The binder covers a mixed surface on a DUF952 domain-containing protein from Streptomyces: a helix with exposed leucines, neighbouring strands rich in nonpolar side chains, and charged residues and loops around them. The binder is a nanobody, and both chains are numbered sequentially rather than by an antibody scheme. All structures and binding outcomes here are computed predictions, not measurements.

Target sequence: MLYHVVALGNWLADAHLPYAPASLAKDGSVHCSPSEEATLAAATRFHGGVTGPLVALLIDETRLDASVKWVAPAPGSPLAQAPGALFPRVLGPVNRDAVVGLMEIVRDEDGRARELVPRN

Starting nanobody: QVQLVESGGGLVQAGGSLRLSCAASGSGFSILYMGWYRQAPGKQRELVAAIVGETVAAYGDFVKGRFTISRGNAKNTVYLQMNSLSVEDTAVYYCAAHVLFTSGRNALYWGQGTQVTVSS

The two are predicted to dock like this:
């Protein structure tokens, strides 16, 4: 199971098309996390400014049209101190039928992501 | 098999209100999200509102607090309360649902659309 953090409105905006976030245009990939703990860390580090609902997409890797590459965290990343885990990058748009669940990311008043709540 | 049935469209004076409803019929599935999209003549289909679970909602930027999406007591039903309508809100409104079948397949389904016309 791969996790991808996104503002709910951005996930839903072009629902008739494959999901193509800005990172796809910038570095050719959709950035995902391998675990709930890594997902909360990524949400805190990179999505603290999101004012609407923030969700984690639950992606079934076996349903993806695009290939997945596993990479080490960038130097200086908030995930650089995680135990030796690799992070998945989807090398193309995410086909909508690869998403099998959504979890709400609950943030505290400081914008830190504290909990993933299943919403189906 | 899933069918989405919309109702509640019609003609309304500017400043008025309408309530749209959509029910998903069938069995052997669950719904990841349901929502409303609209398409005006000469424009692209755009997100109006969508809801995940019972409480997690996203809205198009043009909504500006005028519309509220909610779940009904009946399973697989959503409502869109539309207040302070203006002529720019004239469009066909489509219900959409991302459906997960117990067989493991999933798909995005669309209703036939309901016309909303706002007169000045």
């Amino acid at each position: 199971m791969l996790y991808h953090v996104v503002a709910l409105g951005n996930w839903l905006a072009d629902a008739h098309l494959p999901y193509a976030p800005a990172s796809l245009a910038k570095d050719g990939s959709v950035h995902c996390s391998p675990s709930e703990e890594a997902t909360l860390a990524a949400a805190t580090r990179f999505h603290g400014g999101v004012t609407g609902p923030l969700v984690a997409l639950l992606i079934d890797e076996t349903r993806l049209d695009a290939s997945v590459k596993w990479v080490a965290p960038a130097p200086g990343s908030p995930l650089a101190q995680a135990p030796g885990a690799l992070f998945p990058r989807v090398l193309g748009p995410v086909n909508r039928d690869a998403v099998v669940g959504l979890m709400e990311i609950v943030r505290d008043e400081d914008g830190r992501a504290r909990e993933l709540v299943p919403r189906n | 098999q899933v069918q989405l049935v919309e109702s509640g469209g019609g003609l309304v004076q500017a400043g008025g209100s309408l309530r749209l409803s959509c029910a998903a019929s069938g069995s052997g599935f669950s719904i990841l999200y349901m929502g409303w999209y609209r398409q005006a003549p000469g424009k692209q289909r755009e997100l109006v509102a969508a809801i995940v679970g019972e409480t997690v909602a996203a809205y198009g930027d043009f909504v500006k607090g005028r519309f509220t999406i909610s779940r009904g007591n009946a399973k697989n039903t959503v409502y869109l309360q539309m207040n302070s309508l203006s002529v720019e809100d004239t469009a066909v409104y489509y219900c959409a649902a991302h459906v997960l079948f117990t067989s493991g397949r999933n798909a995005l389904y669309w209703g036939q659309g309901t016309q909303v016309t706002v007169s000045s």

Every mutation is in the binder, and each mutant is compared with its parent, the best design up to that point.

## Ile31Glu and His98Ser

Problem: Ile31 in CDR1 makes a backbone hydrogen bond to target Asn120, while His98 in CDR3 grazes target Arg96 and Val99. What do Ile31Glu and His98Ser together do to binding?

Solution: Predicted binding is about unchanged, so the parent stays. Glu31 only brushes target Asn120, Ser98 has no steady contact, and binder Leu32 leaves target Gly101. The lost interactions seem to matter little here.

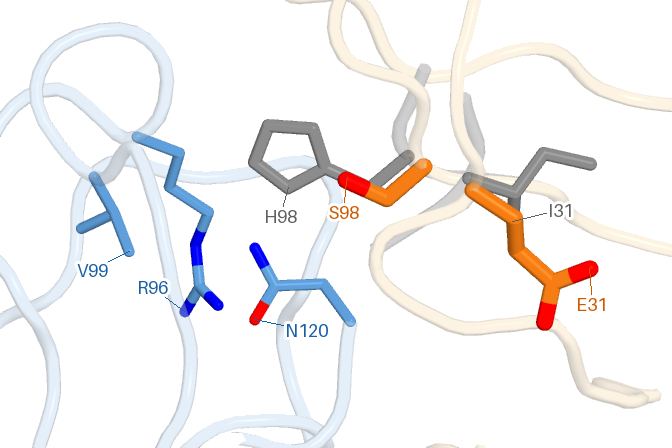
Ile31Glu and His98Ser, with old side chains in gray, new ones in orange, and target Arg96, Val99 and Asn120 in blue. These views use one predicted model apiece and draw its polar contacts as dashes; the discussion ignores those that don't recur across predictions.

## Val52Trp

Problem: Val52 in CDR2 rests against target Leu8, Leu102 and Arg119. Does Val52Trp favour or disfavour binding?

Solution: It disfavours binding in the model. Trp52 adds target Val55 and Glu104, and other contacts appear, but binder Val56 loses target Pro53 and binder Ala58 loses target Leu8. The bulky ring may unseat its neighbours.

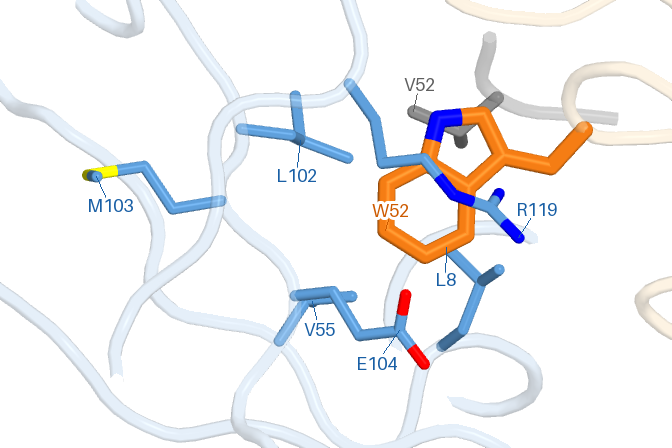
Val52Trp among target Leu8, Val55, Leu102, Glu104 and Arg119.

## Leu32Tyr

Problem: Leu32 in CDR1 lies against target Gly101, Leu102 and Asn120. Does Leu32Tyr weaken or strengthen the grip?

Solution: It greatly weakens the predicted grip, and no reliable binding geometry emerges. One possibility is that tyrosine buries its hydroxyl without a hydrogen-bond partner.

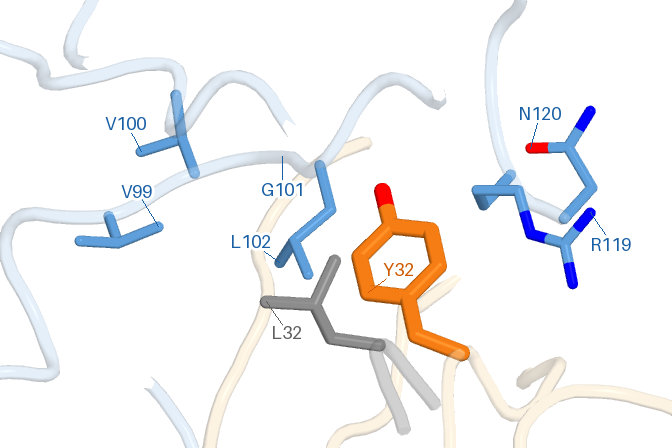
Leu32Tyr beside target Gly101, Leu102 and Asn120.

## His98Gln

Problem: His98Gln alters the CDR3 residue that skims target Arg96 and Val99. Gain, loss or wash?

Solution: A predicted wash, and the parent stays. Gln98 just reaches target Arg96, and binder Leu32 slips off target Gly101. As with serine, little seems to depend on this side chain in this parent.

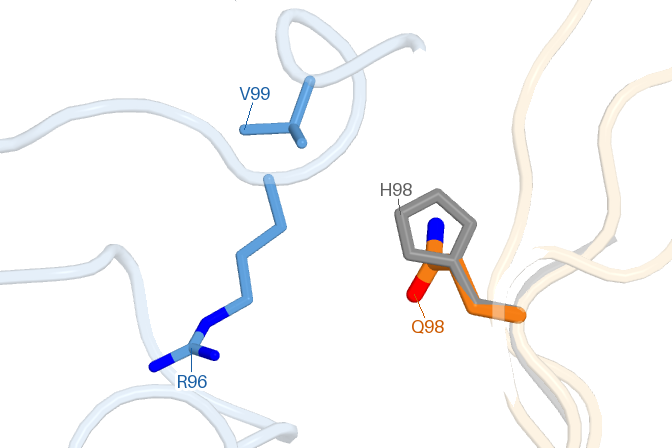
His98Gln near target Arg96 and Val99.

## Asn106His

Problem: Asn106 in CDR3 hydrogen-bonds to the backbone of target Asp97 and Val99 and leans on that aspartate. Does Asn106His sacrifice binding strength?

Solution: Yes, predicted strength falls steeply, and the binder cannot be placed with confidence. Backbone partners have little freedom to move, so the larger ring probably cannot meet them at a suitable distance and angle.

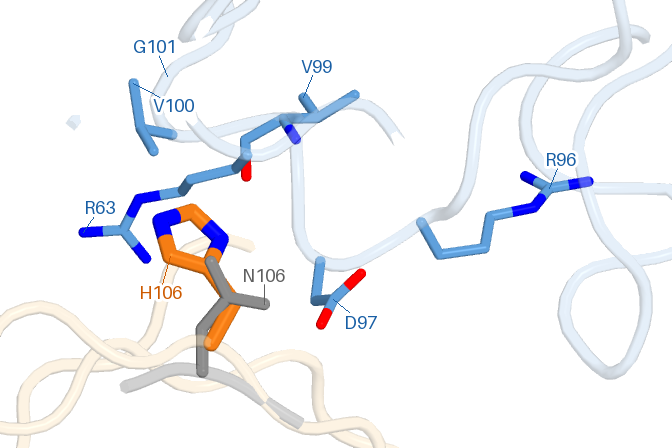
Asn106His, laid onto the parent's pose, near target Arg63, Asp97 and Val99.

## Leu32Phe

Problem: Leu32Phe puts a plain aromatic ring where the CDR1 leucine meets target Gly101, Leu102 and Asn120. Would this mutant be preferred over the parent?

Solution: No, neither is predicted to bind better. Phe32 keeps those contacts and adds target Val99, while binder His98 settles against target Arg96. A ring is tolerated, which points to the hydroxyl as tyrosine's likely problem.

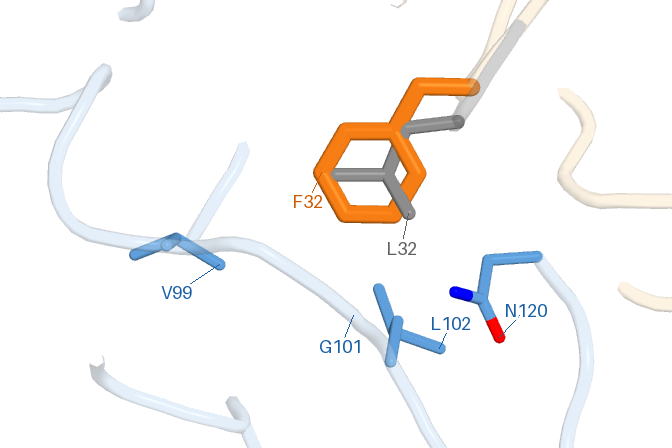
Leu32Phe with target Val99, Gly101, Leu102 and Asn120.

## Leu108Tyr

Problem: Leu108 in CDR3 sits against target Ala15. What does Leu108Tyr do to binding?

Solution: It severely impairs predicted binding, leaving the arrangement of the complex uncertain. Leucine is a natural partner for alanine's methyl group, and a longer, polar-tipped ring may not fit the same space.

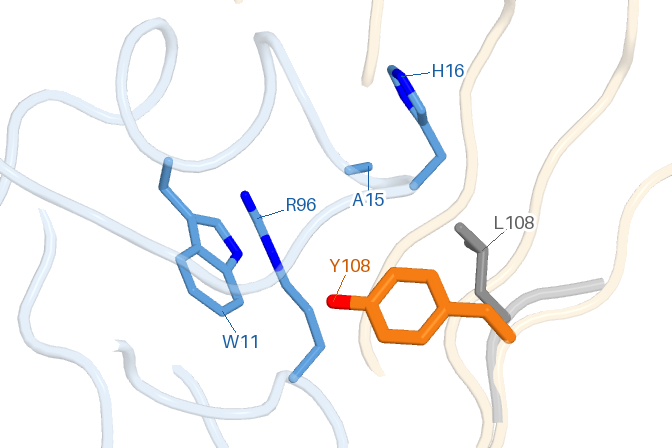
Leu108Tyr near target Trp11, Ala15, His16 and Arg96.

## Leu32Asn

Problem: Leu32Asn offers target Gly101, Leu102 and Asn120 a polar side chain about the size of the CDR1 leucine they touch. Does that favour binding?

Solution: It strongly disfavours predicted binding, and no dependable pose results. Taken with tyrosine and phenylalanine, this suggests that position 32 needs to be nonpolar, since stripping water from a polar group is costly.

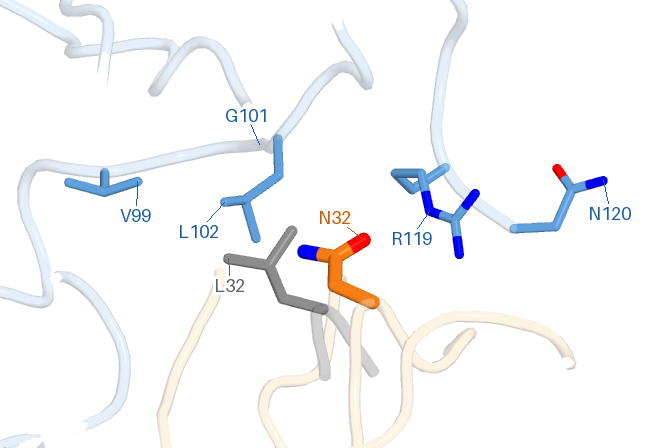
Leu32Asn alongside target Gly101, Leu102 and Asn120.

## Tyr33Phe and Ala57Val

Problem: Tyr33 in CDR1 contacts target Leu12, and Ala57 in CDR2 grazes target Leu8 and Pro53. Do Tyr33Phe and Ala57Val tighten or loosen the grip?

Solution: The predicted grip is far looser, with no trustworthy complex to inspect. Either the missing hydroxyl or the added bulk at 57 could be responsible, and this pair cannot separate them.

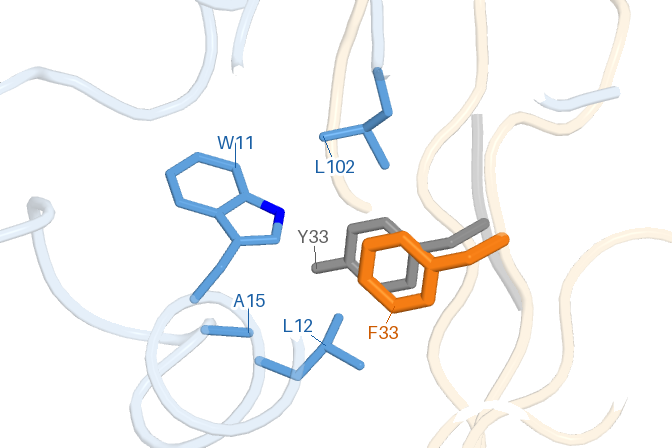
Tyr33Phe with target Trp11, Leu12, Ala15 and Leu102.

## Val52Met

Problem: Val52Met lengthens the CDR2 side chain that touches target Leu8, Leu102 and Arg119. Gain, loss or wash?

Solution: A predicted gain, and this mutant becomes the parent. Met52 trades target Leu8 for Val55 and Glu104. Binder Tyr33 now meets target Trp11, and binder Gly53 forms a backbone-to-backbone hydrogen bond with target Arg119. A flexible chain with no branch near the backbone may let CDR2 settle better.

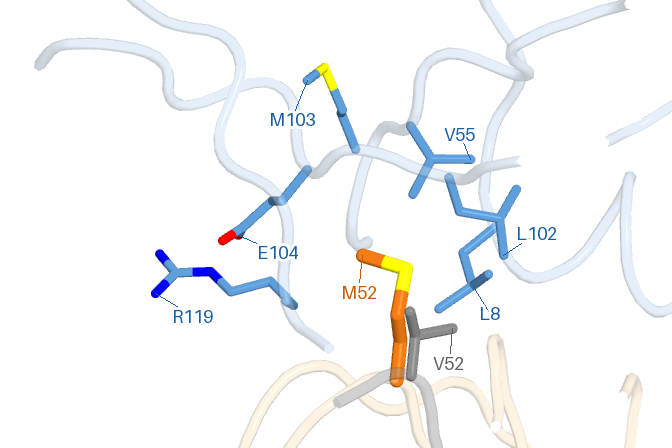
Val52Met among target Leu8, Val55, Leu102, Glu104 and Arg119.

## Tyr33Trp and Met34Ile

Problem: In CDR1, Tyr33 now touches target Trp11, Leu12 and Leu102, while Met34 has no steady target contact. Do Tyr33Trp and Met34Ile sacrifice strength?

Solution: No, predicted strength improves, and both are carried forward. Trp33 spans target Leu12, Ala15 and Leu102, although binder Leu32 loses target Gly101. The broad ring plausibly suits this nonpolar patch, but Ile34 could help by shaping the loop, so the credit belongs to the pair.

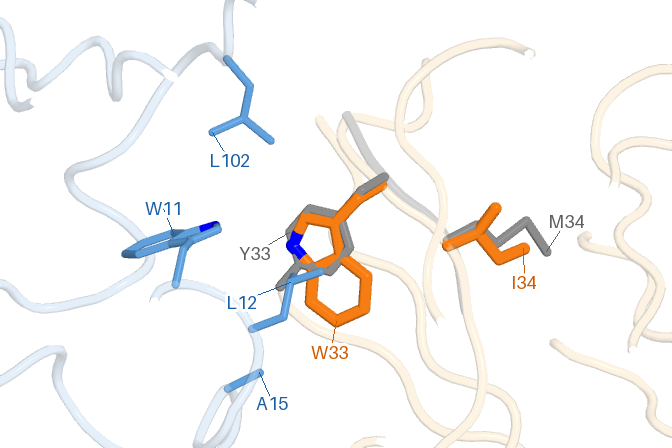
Tyr33Trp and Met34Ile with target Trp11, Leu12, Ala15 and Leu102.

## Gly53Trp

Problem: Gly53 in CDR2 has only light contact with target Arg119. Would Gly53Trp be preferred over the parent?

Solution: No, the parent is expected to bind far better. Trp53 contacts target Leu102, Glu104 and Arg119 and hydrogen-bonds to that arginine's backbone. However, binder Trp33 loses target Leu102, and binder Met52 and Val56 lose target Arg119. The new ring appears to displace useful packing.

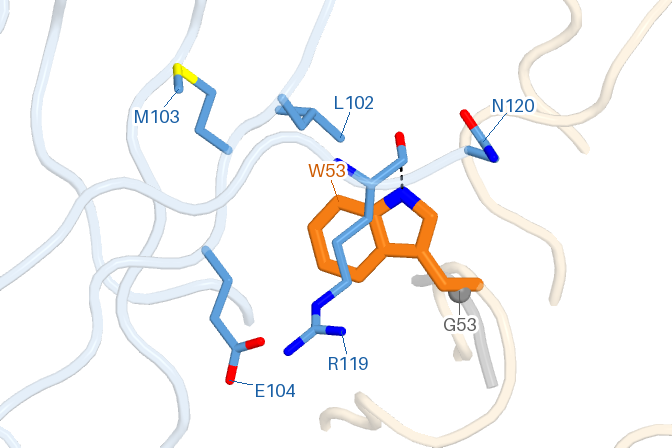
Gly53Trp beside target Leu102, Glu104 and Arg119.

## Leu32Trp and Asn106Met

Problem: Binder Leu32 now only skims target Val99 through Leu102, while binder Asn106 bonds to the backbone of target Asp97 and Val99. What do Leu32Trp and Asn106Met do to binding?

Solution: They badly impair predicted binding. Trp32 packs along that stretch and target Asn120, but Met106 cannot make the hydrogen bonds. Binder Trp33, Val56 and Gly104 also lose contacts. The missing polar anchor is a plausible cause, though crowding by tryptophan may contribute.

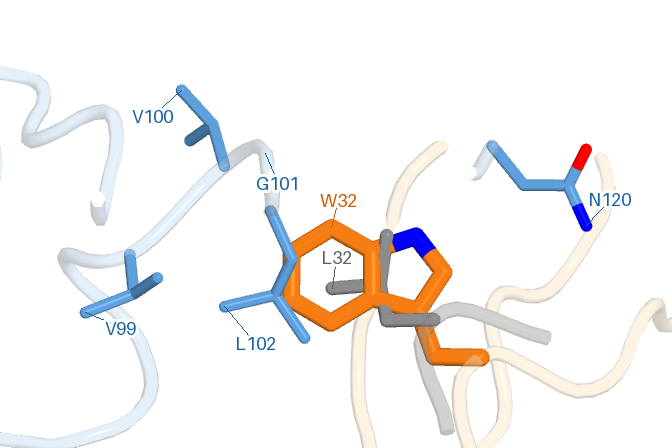
Leu32Trp with target Val99 through Leu102 and Asn120.

## Met52Ile and Gly104Ala

Problem: Binder Met52 touches target Val55, Leu102, Glu104 and Arg119, and Gly104 in CDR3 makes a backbone hydrogen bond to target Arg63. Do Met52Ile and Gly104Ala favour or disfavour binding?

Solution: They disfavour it in the model. Ala104 keeps the bond, while Ile52 reverts to valine's partners, target Leu8, Leu102 and Arg119. Isoleucine branches near the backbone as valine does, which may be the drawback, but neither mutation is tested alone.

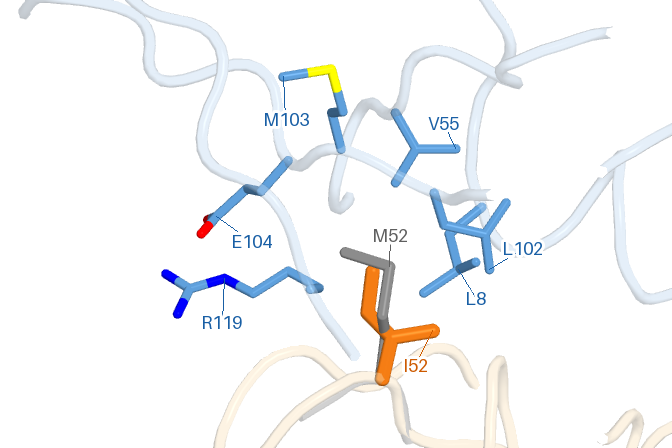
Met52Ile among target Leu8, Val55, Leu102, Glu104 and Arg119.

## Ser30Arg

Problem: Ser30 in CDR1 makes no lasting contact with the target. Does Ser30Arg weaken or strengthen the grip?

Solution: Neither, the predicted grip is essentially unchanged, and serine stays. Arg30 brushes target Val100 and Asn120, and binder Leu32 gains a backbone hydrogen bond to the latter. The arginine probably remains mostly in water.

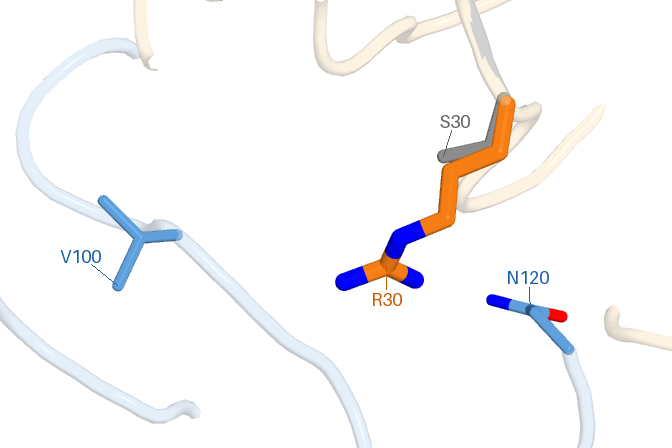
Ser30Arg near target Val100 and Asn120.

## Ala58Leu

Problem: Ala58 in CDR2 nestles against target Leu8. Is Ala58Leu a gain, a loss or a wash?

Solution: A large predicted loss. Leu58 still touches target Leu8 and adds Gly9, so the contacts alone do not explain it. There may be too little room beside the helix.

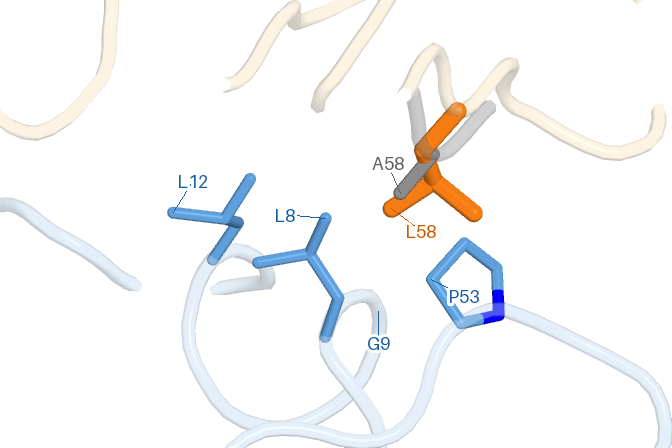
Ala58Leu beside target Leu8, Gly9, Leu12 and Pro53.

## Asn106Ser

Problem: Asn106Ser shortens the CDR3 side chain that bonds to the backbone of target Asp97 and Val99. Does it sacrifice strength?

Solution: No, predicted strength improves, making this the new parent. Ser106 preserves those bonds, though it no longer packs against the aspartate and binder Gly104 loses its bond to target Arg63. Binder Leu32 gains target Val100 and Gly101, and binder Met52 gains target Met103. A shorter polar group may let the surfaces sit closer.

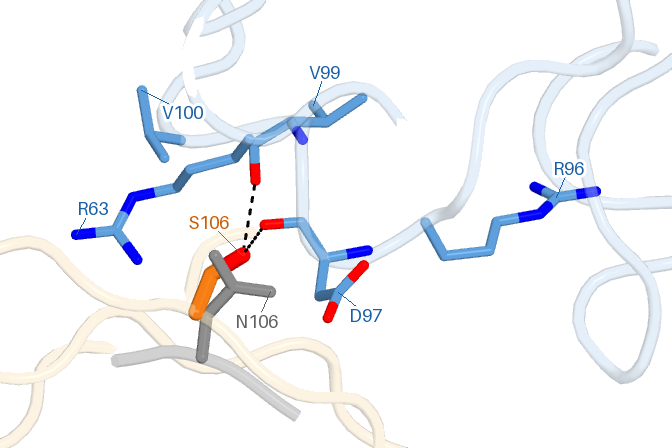
Asn106Ser with target Arg63, Asp97, Val99 and Val100.

## Met52Leu

Problem: Met52 in CDR2 now reaches target Val55, Leu102, Met103, Glu104 and Arg119. Would Met52Leu be preferred over the parent?

Solution: No, predicted binding is about equal, and methionine stays. Leu52 holds only target Leu102 and Arg119, so methionine's extra contacts seem dispensable. What the two share may matter more: moderate nonpolar bulk, unbranched at the first side-chain carbon.

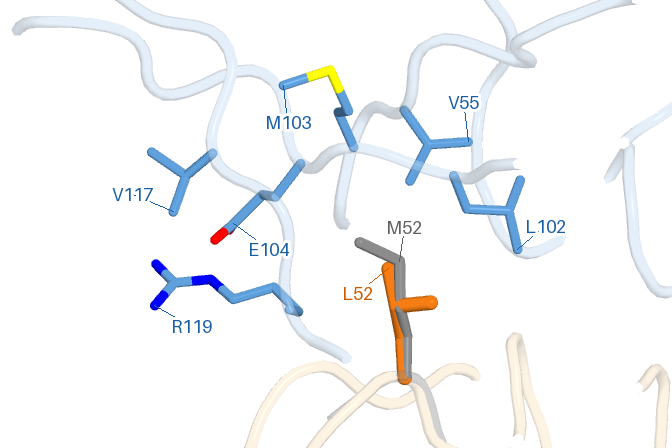
Met52Leu among target Val55, Leu102, Met103, Glu104 and Arg119.

## Ala50Trp

Problem: Ala50 in CDR2 lies against target Leu12. What does Ala50Trp do to binding?

Solution: It sharply impairs predicted binding, and the model finds no convincing placement. Binder Trp33, Tyr37 and Leu47 already gather around target Leu12, probably leaving no space for another large ring.

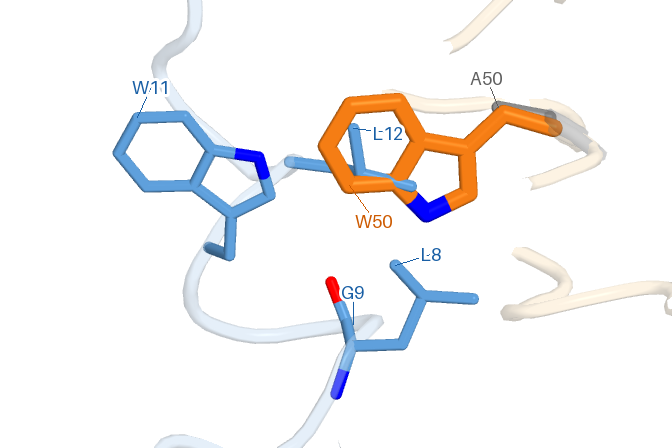
Ala50Trp, laid onto the parent's pose, near target Leu8, Gly9, Trp11 and Leu12.

## What this target wants

The best design carries Tyr33Trp, Met34Ile, Val52Met and Asn106Ser. It is predicted to bind far better than the start, with a confidently modelled interface.

Final nanobody: QVQLVESGGGLVQAGGSLRLSCAASGSGFSILWIGWYRQAPGKQRELVAAIMGETVAAYGDFVKGRFTISRGNAKNTVYLQMNSLSVEDTAVYYCAAHVLFTSGRSALYWGQGTQVTVSS

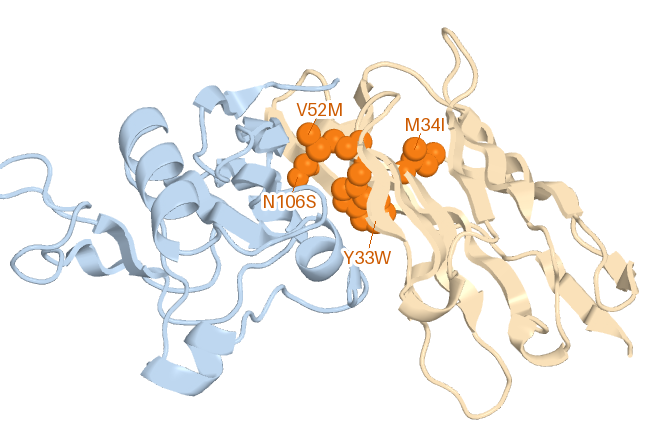
The whole final complex, with the target in pale blue, the binder in pale orange and the side chains that differ from the start as orange spheres.

The predictions favour a close nonpolar fit around target Leu8, Leu12 and Ala15. Binder Trp33, introduced together with Ile34, bridges from this patch to target Leu102. Binder Leu47, Ala50, Ala58 and Leu108 complete the packing, while framework Tyr37 hydrogen-bonds to the backbone of target Leu12.

Along the target's strands, the models prefer leucine or phenylalanine at binder position 32 and methionine or leucine at 52. At binder position 106 they favour a small polar side chain that can bond to the backbone of target Asp97 and Val99, with serine the best of those tried.

They argue against polar groups at binder position 32, tyrosine at 108, tryptophan at 52, and added bulk at 50, 53, 58 or 106. A larger side chain often touches more of this target while lowering predicted binding, so judge each one by what happens to its neighbours as well.